User: The target is an M67 family metallopeptidase from Sphingomonadales.

Target sequence: MRAARQLRSMDLILPLAFRATMRDAAHATPDREICGLLLGEGLRVTNILPAANSAPDPATGFEIDPAILVTAHKTARAGGPAIIGCYHSHPNGKAEPSPRDAEAAEPGSVWVIVANGQISAWRYRADRFESLAILPS

Starting minibinder: MRFRFEVRVSDGVLTIRLRDLESGRDAVLRIPVSRLDEAPVTREVDFSDRARVTVGAEALGDGRYWVLFIPPPQQVFDNPQYIVEAEQ

Predicted complex (target, then binder):
Amino acid sequence: MRAARQLRSMDLILPLAFRATMRDAAHATPDREICGLLLGEGLRVTNILPAANSAPDPATGFEIDPAILVTAHKTARAGGPAIIGCYHSHPNGKAEPSPRDAEAAEPGSVWVIVANGQISAWRYRADRFESLAILPS
Amino acid sequence: MRFRFEVRVSDGVLTIRLRDLESGRDAVLRIPVSRLDEAPVTREVDFSDRARVTVGAEALGDGRYWVLFIPPPQQVFDNPQYIVEAEQ
Repeated sequence: MRAARQLRSMDLILPLAFRATMRDAAHATPDREICGLLLGEGLRVTNILPAANSAPDPATGFEIDPAILVTAHKTARAGGPAIIGCYHSHPNGKAEPSPRDAEAAEPGSVWVIVANGQISAWRYRADRFESLAILPS
Repeated sequence: MRFRFEVRVSDGVLTIRLRDLESGRDAVLRIPVSRLDEAPVTREVDFSDRARVTVGAEALGDGRYWVLFIPPPQQVFDNPQYIVEAEQ
């Protein structure tokens, strides 16, 4: 039963192949945050776009390679999938948003976090991360 | 938004005047549009912090340019975009 005016666990559609790509990248790079873009519509991820992490302190933070961001915006303007959020890994093994993630989060954005083989999903609303259930389709 | 922008393209150069609403300081960026055809450009600007601003652009083929700003802190989906007509 769902309460209409309370925070709800909503479903993110995240195909298994994209999850595998994210886990493999995080596993291959255990000492740095990997990152990328989530593309699609609403809460349906239709594409991901892996990006180099351009942060000056990549062990504990991430910044999406600006070339990837520009490409994603160009593609969306041309009628391709919209940017709906981002994904990144936590080398510290915590599969939940950090205070630093909260400082960077845009209202309505979807965040996928990969840590210690686990994947969690969140939507930033009302100044906080709201947990999302993950479905393959 | 933290910044106000004034954007021009003249003689193949993109000029961006930035006002940081938090510090009240101004900056001017001048970037050849040919440089932006290959890749976005990131500049560090000395406001109240060492802010990193990224600019992307694309010629639309009719004397106009699409210009994208990625302000600090980095935003991924709600970034300012403008269509700018080149000055003669």

All structures here, and all verdicts on whether binding rises, falls or holds, are computed rather than measured.

The first design makes W66->F, Q75->E and D78->N in the binder. W66 lies against target V70, H73, K74 and R77, while Q75 and D78 meet target E106. What happens?

Expert: The modelled interaction gets weaker, so the starting design remains the baseline. F66 and N78 keep the old contacts, but E75 puts a negative charge beside target E106, probably causing repulsion. Binder E58 also loses its salt bridge to target R77.

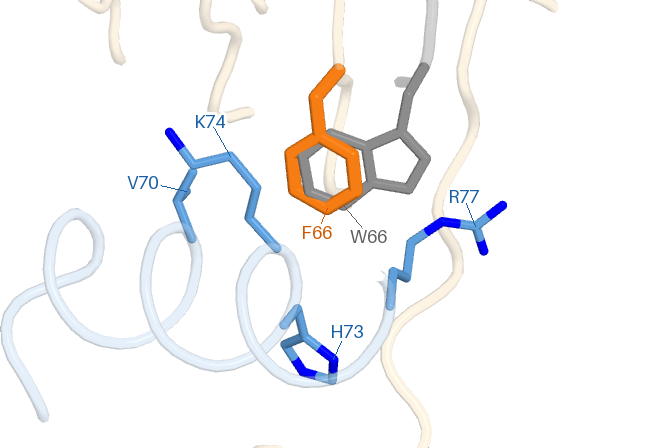
W66->F beside target V70, H73, K74 and R77, with the old side chain gray, the new one orange and target residues blue. Throughout, dashed lines are the polar contacts of just the one model drawn; the text follows the consensus of the predictions, so the two can differ.

User: What about A57->P, Q74->D and D78->N? Binder A57 has no steady contact, Q74 touches target E63, I64 and L69, and D78's backbone hydrogen-bonds to target E106.

Expert: This is expected to be a much weaker binder. N78 adds a hydrogen bond to target E106, but D74 only grazes target A104, and binder V76 loses several contacts. The loop may be displaced, and proline may distort its strand.

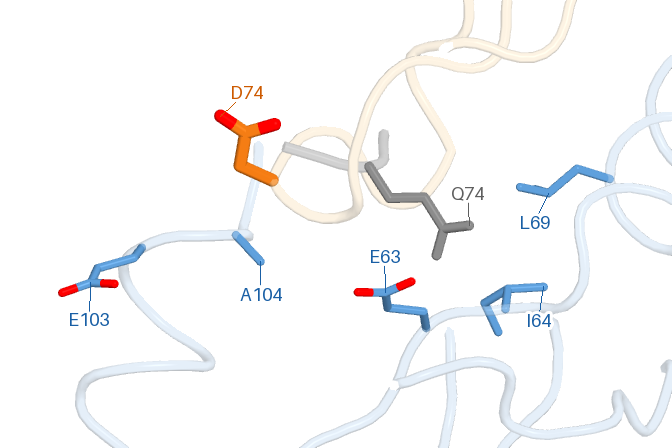
Q74->D with target E63, I64, L69 and A104.

User: And E58->M, L68->R and F77->L? Binder E58 pairs with target R77, L68 rests on target V70 and H73, and F77 contacts target I83, I84, E106 and S109.

Expert: The calculation strongly disfavors it and finds no reliable pose. Removing a salt bridge, charging a hydrophobic contact and losing an aromatic ring could each contribute.

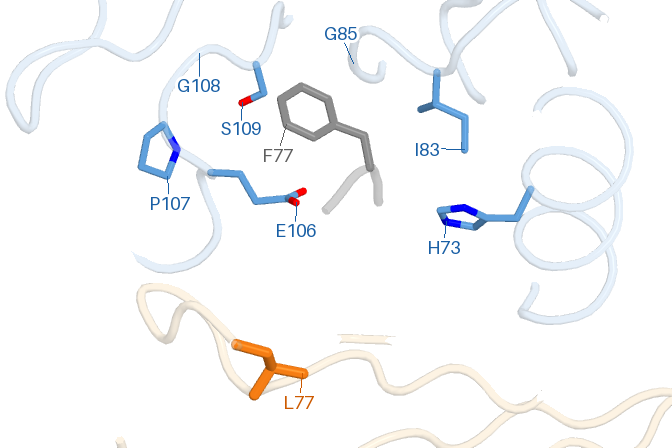
F77->L laid onto the baseline pose, near target I83, E106 and S109.

User: How do W66->Y, L68->H and P73->K fare? Binder W66 and L68 share target V70 and H73, while P73 makes no lasting contact.

Expert: Predicted binding drops sharply, with no dependable placement. More polar side chains may cover that stretch of target helix poorly.

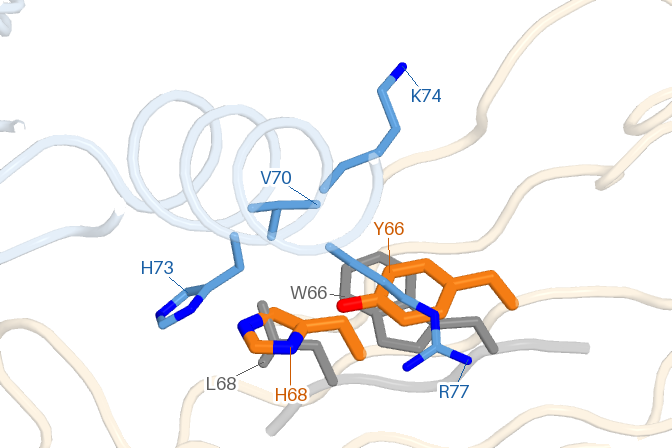
W66->Y and L68->H with target V70, H73, K74 and R77.

User: Take W66->Q, Q74->H and F77->H. Binder W66 covers the target's V70 to R77 helix face, Q74 hydrogen-bonds to target I64's backbone, and F77 sits on target I83 and I84.

Expert: The modelled interaction gets much weaker, and the pose shifts. Q66 only brushes target K74, H74 bonds to target H73 and E106, and H77 moves to target A82 and I83. The new hydrogen bonds apparently cannot replace the aromatic packing.

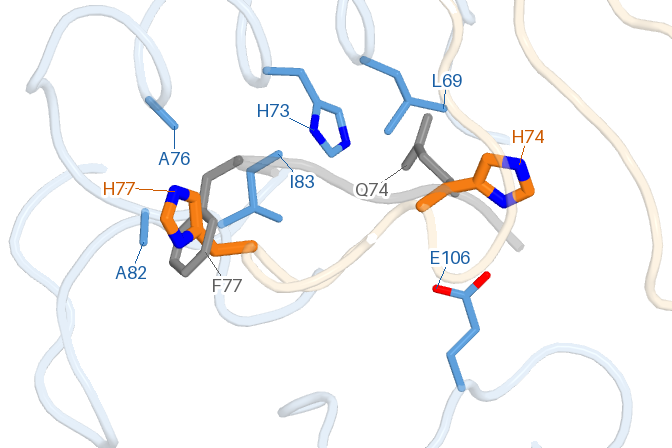
F77->H and Q74->H near target H73, A82, I83 and E106, with the old binder laid onto the new pose.

User: What of P40->F, R52->E and D78->T? Binder P40 touches target P66, A67 and V70, R52 has no steady partner, and D78 bonds to target E106.

Expert: It is disfavored by the calculation. F40 reaches the same residues and T78 adds a hydrogen bond to target E106, but binder V76 leaves target I83 and G85. That loss may matter, though its cause is unclear.

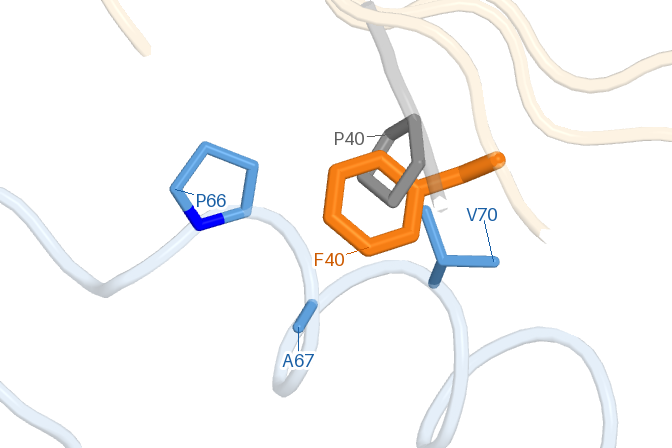
P40->F against target P66, A67 and V70.

User: Consider I70->V, Q74->S and Q75->R. Binder I70 touches target L69, Q74 meets target E63, I64 and L69, and Q75 lies against target E106.

Expert: Predicted binding is essentially unchanged, and the baseline stays. V70 touches target P66 and L69, S74 keeps the hydrogen bond to target I64 but loses its packing, and R75 forms a salt bridge with target E106. Gains and losses may cancel.

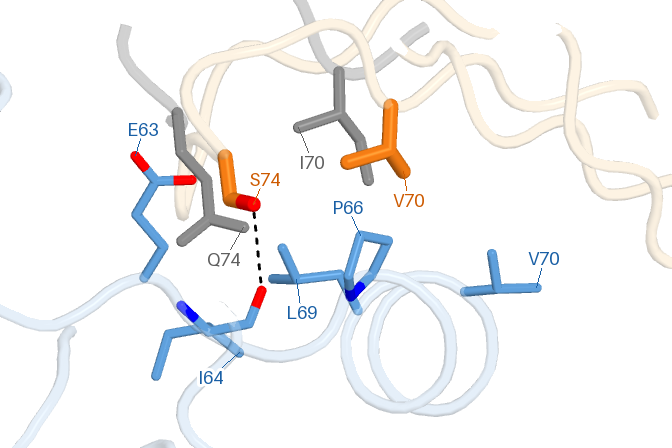
Q74->S and I70->V with target I64, P66 and L69.

User: What about R52->K, T54->L and F77->Y? Binder R52 has no steady contact, T54 touches target P66, and F77 nestles by target I83, I84, E106 and S109.

Expert: A much weaker binder is expected. L54 still touches target P66. Y77 gains hydrogen bonds to the backbone of target P107 and S109 but loses I84. The hydroxyl may shift the ring unfavorably, though these contacts hardly explain so large a drop.

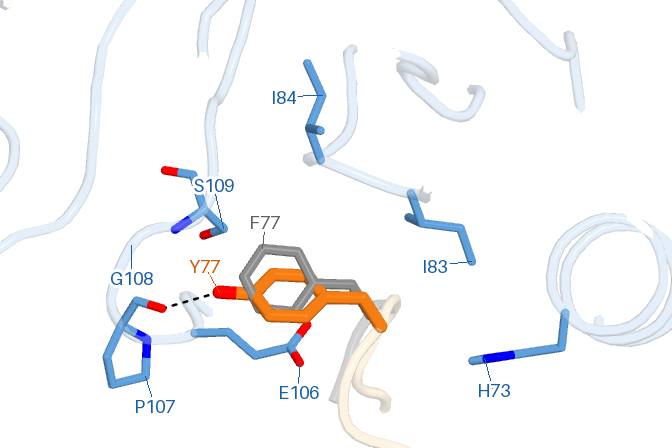
F77->Y near target I83, I84, P107 and S109.

User: And R52->D, L68->M and P73->A? Of these binder residues, only L68 has steady contacts, with target V70 and H73.

Expert: The modelled interaction weakens. M68 keeps both contacts, but binder V76 loses target L37 and L69, and binder E58 comes off target K74. The effect may be an indirect change in seating.

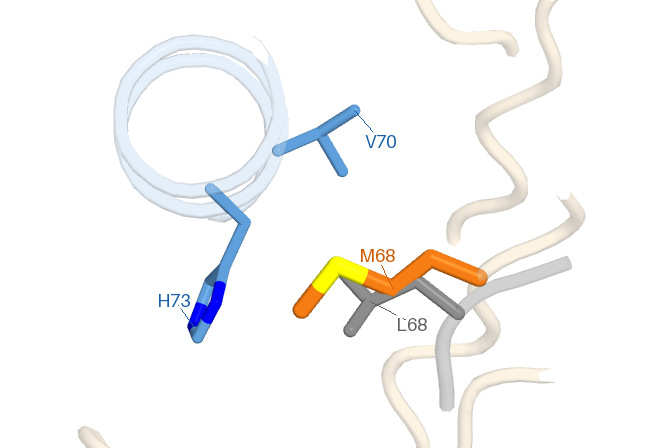
L68->M against target V70 and H73.

User: How about A57->I, E58->I and F77->L? Binder A57 lacks a steady contact, E58 meets target K74 and R77, and F77 lies on target I83 and I84.

Expert: This is heavily disfavored, and no credible pose emerges. Isoleucine cannot pair with the target's positive charges, and leucine may fill the ring's place poorly.

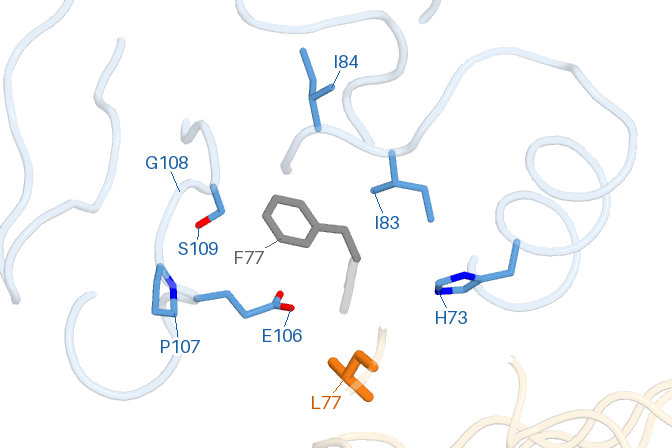
F77->L laid onto the baseline pose, beside target I83, I84 and E106.

User: What do A57->Q and N79->L do? Binder A57 has no steady partner, and N79 touches and hydrogen-bonds to target H73.

Expert: They make the modelled interaction far weaker. Q57 gains no contact, and L79 still touches target H73 but cannot hydrogen-bond through its side chain. That loss is a plausible cause, though it is not isolated.

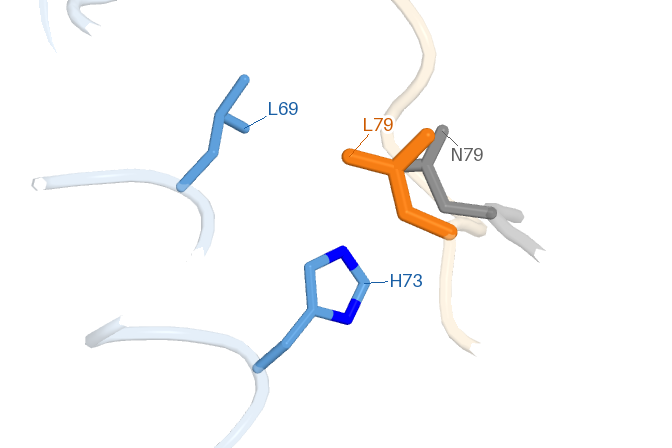
N79->L near target L69 and H73.

User: Now F69->Y, Q75->P and N79->L. Binder F69 has no steady contact, Q75 touches target E106, and N79 bonds to target H73.

Expert: This design is expected to be a weaker binder. P75 only skims target L69 and E106, and L79 again lacks the hydrogen bond. Since both leucine designs decline, a polar partner for target H73 seems useful.

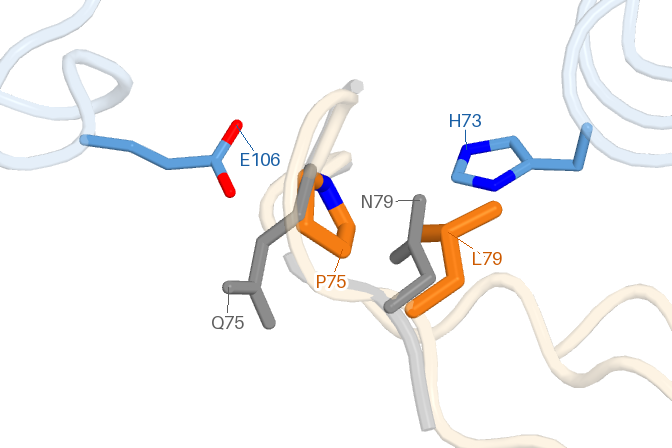
Q75->P and N79->L with target H73 and E106.

User: What about R52->A, L60->Y and I70->N? Binder R52 has no steady contact, L60 grazes target R77, and I70 rests on target L69.

Expert: The calculation disfavors it by a wide margin and cannot place it with confidence. Polar asparagine is probably a poor neighbor for target L69, though the other substitutions may contribute.

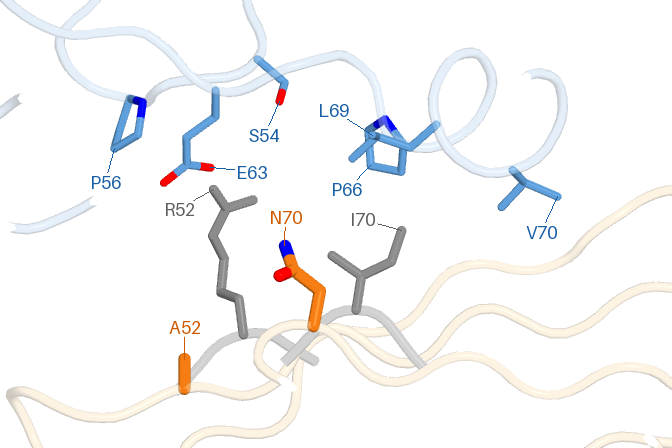
I70->N and R52->A laid onto the baseline pose, near target E63, P66 and L69.

User: And P40->M, I70->A and F77->W? Binder P40 meets target P66, A67 and V70, I70 meets target L69, and F77 meets target I83, I84, E106 and S109.

Expert: Predicted binding falls steeply. M40 keeps only target V70, and A70 scarcely reaches target L69. W77 extends to target G85, C86 and W111, while binder Q74 loses target I64. The larger ring may rearrange the loop as helix packing thins.

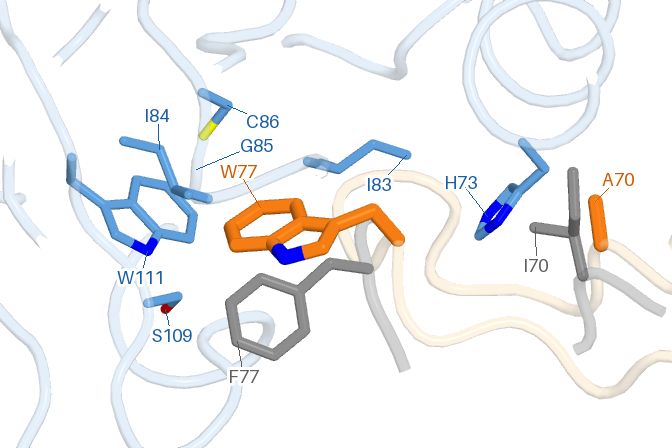
F77->W and I70->A, with target I83, C86 and W111.

User: How do A57->W, E58->Q and F77->L fare? Binder A57 has no steady contact, E58 pairs with target R77, and F77 sits against target I83 and I84.

Expert: A far weaker binder is expected, with no trustworthy pose. Even glutamine, close to glutamate in shape, does not rescue the combination. Each L77 design also replaces binder E58, so their effects cannot be separated.

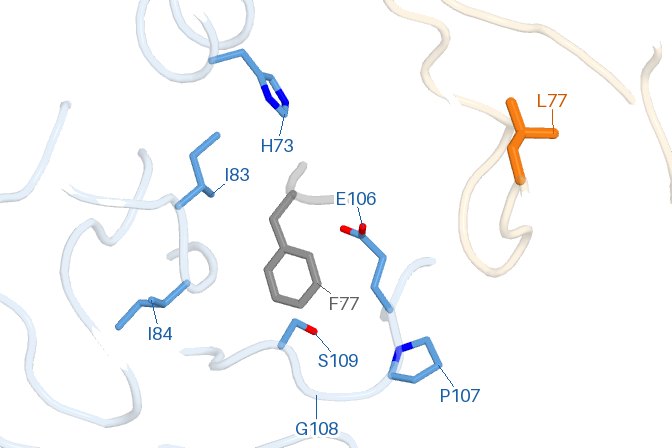
F77->L laid onto the baseline pose, near target I83, I84 and S109.

User: What about G56->H and Q75->P? Binder G56 hardly reaches target V70, and Q75 touches target E106.

Expert: The modelled interaction gets stronger, and this becomes the baseline. H56 rests on target V70, P75 stays against target E106, and binder I70 gains target P66. Histidine likely fills space that glycine leaves empty, and proline may stiffen the loop, though neither is tested alone. Binder E58 trades its salt bridge with target R77 for one with K74.

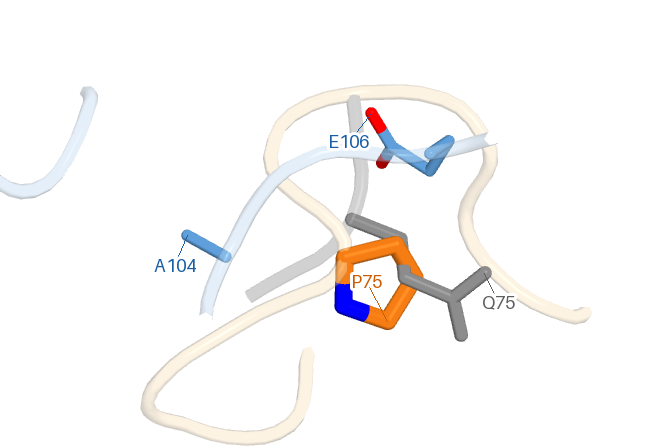
Q75->P beside target A104 and E106.

User: From that baseline, take I70->F, Q74->S and N79->H. Binder I70 touches target P66 and L69, Q74 now only brushes target A104, and N79 hydrogen-bonds to target H73.

Expert: The calculation strongly disfavors it. F70 and S74 keep the same partners, but H79 trades the hydrogen bond for contact with target L69. That loss echoes the L79 designs, and phenylalanine may also be too bulky.

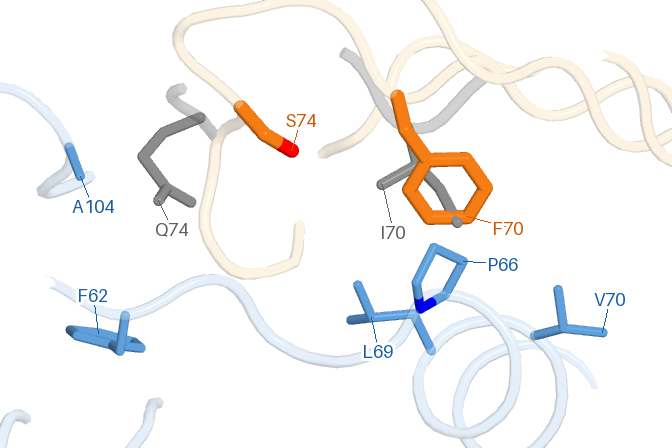
I70->F and Q74->S with target P66, L69 and A104.

User: And H56->W with E58->M? Binder H56 rests on target V70, and E58 pairs with target K74.

Expert: The modelled interaction becomes much weaker, with no convincing pose. Tryptophan may crowd the helix, and methionine removes the charge pairing, this time with binder F77 intact.

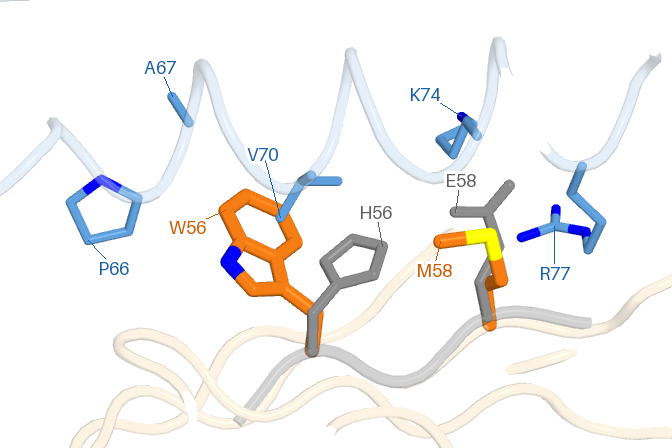
H56->W and E58->M laid onto the baseline pose, near target V70, K74 and R77.

User: What about L18->M, P72->R and D78->A? Binder L18 and P72 have no steady contacts, and D78's backbone bonds to target E106.

Expert: This is expected to be a stronger binder and becomes the baseline. R72 lies against target E63, binder R52 gains a salt bridge to that same glutamate, and binder V76 reaches target F62. A78 keeps the backbone bond and touches target E106, while M18 makes no steady contact. Adding positive charge and removing negative charge probably suits these acidic residues.

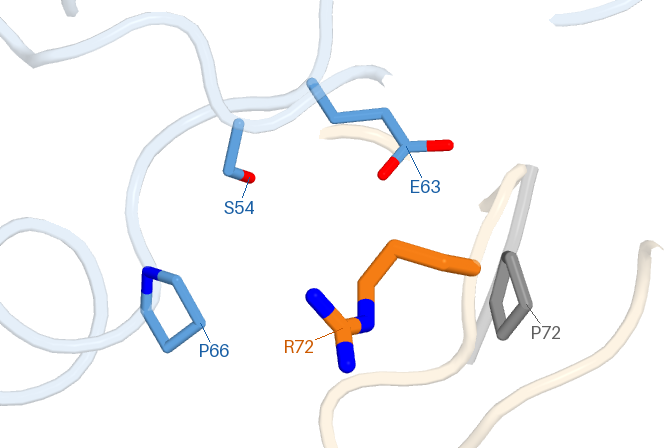
P72->R near target S54, E63 and P66.

User: Which design is best overall, and what does this target want?

Expert: The best carries L18->M, G56->H, P72->R, Q75->P and D78->A, and is predicted to bind far more strongly than the start.

Final sequence: MRFRFEVRVSDGVLTIRMRDLESGRDAVLRIPVSRLDEAPVTREVDFSDRARVTVHAEALGDGRYWVLFIPRPQPVFANPQYIVEAEQ

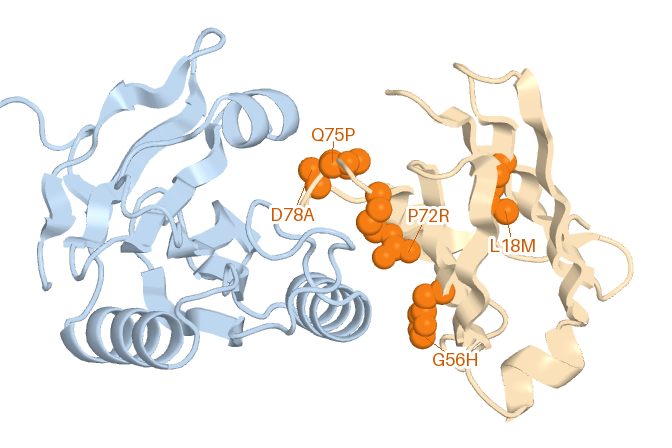
The final complex, with the target pale blue, the binder pale orange and the changed side chains as orange spheres.

The predictions favor covering the target helix from P66 to R77 with binder W66, L68, a branched hydrophobic residue at 70 and a moderate-sized ring at 56. They favor an acid at binder 58 near target K74 and R77, and arginines at 52 and 72 near target E63.

In the binder loop, they favor V76 against target F62, C86 and W111, phenylalanine at 77 against target I83 to G85, and backbone hydrogen bonds to target E106, with proline at 75 and alanine at 78. Binder N79 and Q81 supply hydrogen bonds to target H73.

Designs are disfavored when they add negative charge beside target E106, put polar residues at binder 66, 68 or 70, or replace binder E58, F77 or N79. Because substitutions always come in groups, these preferences remain inferences.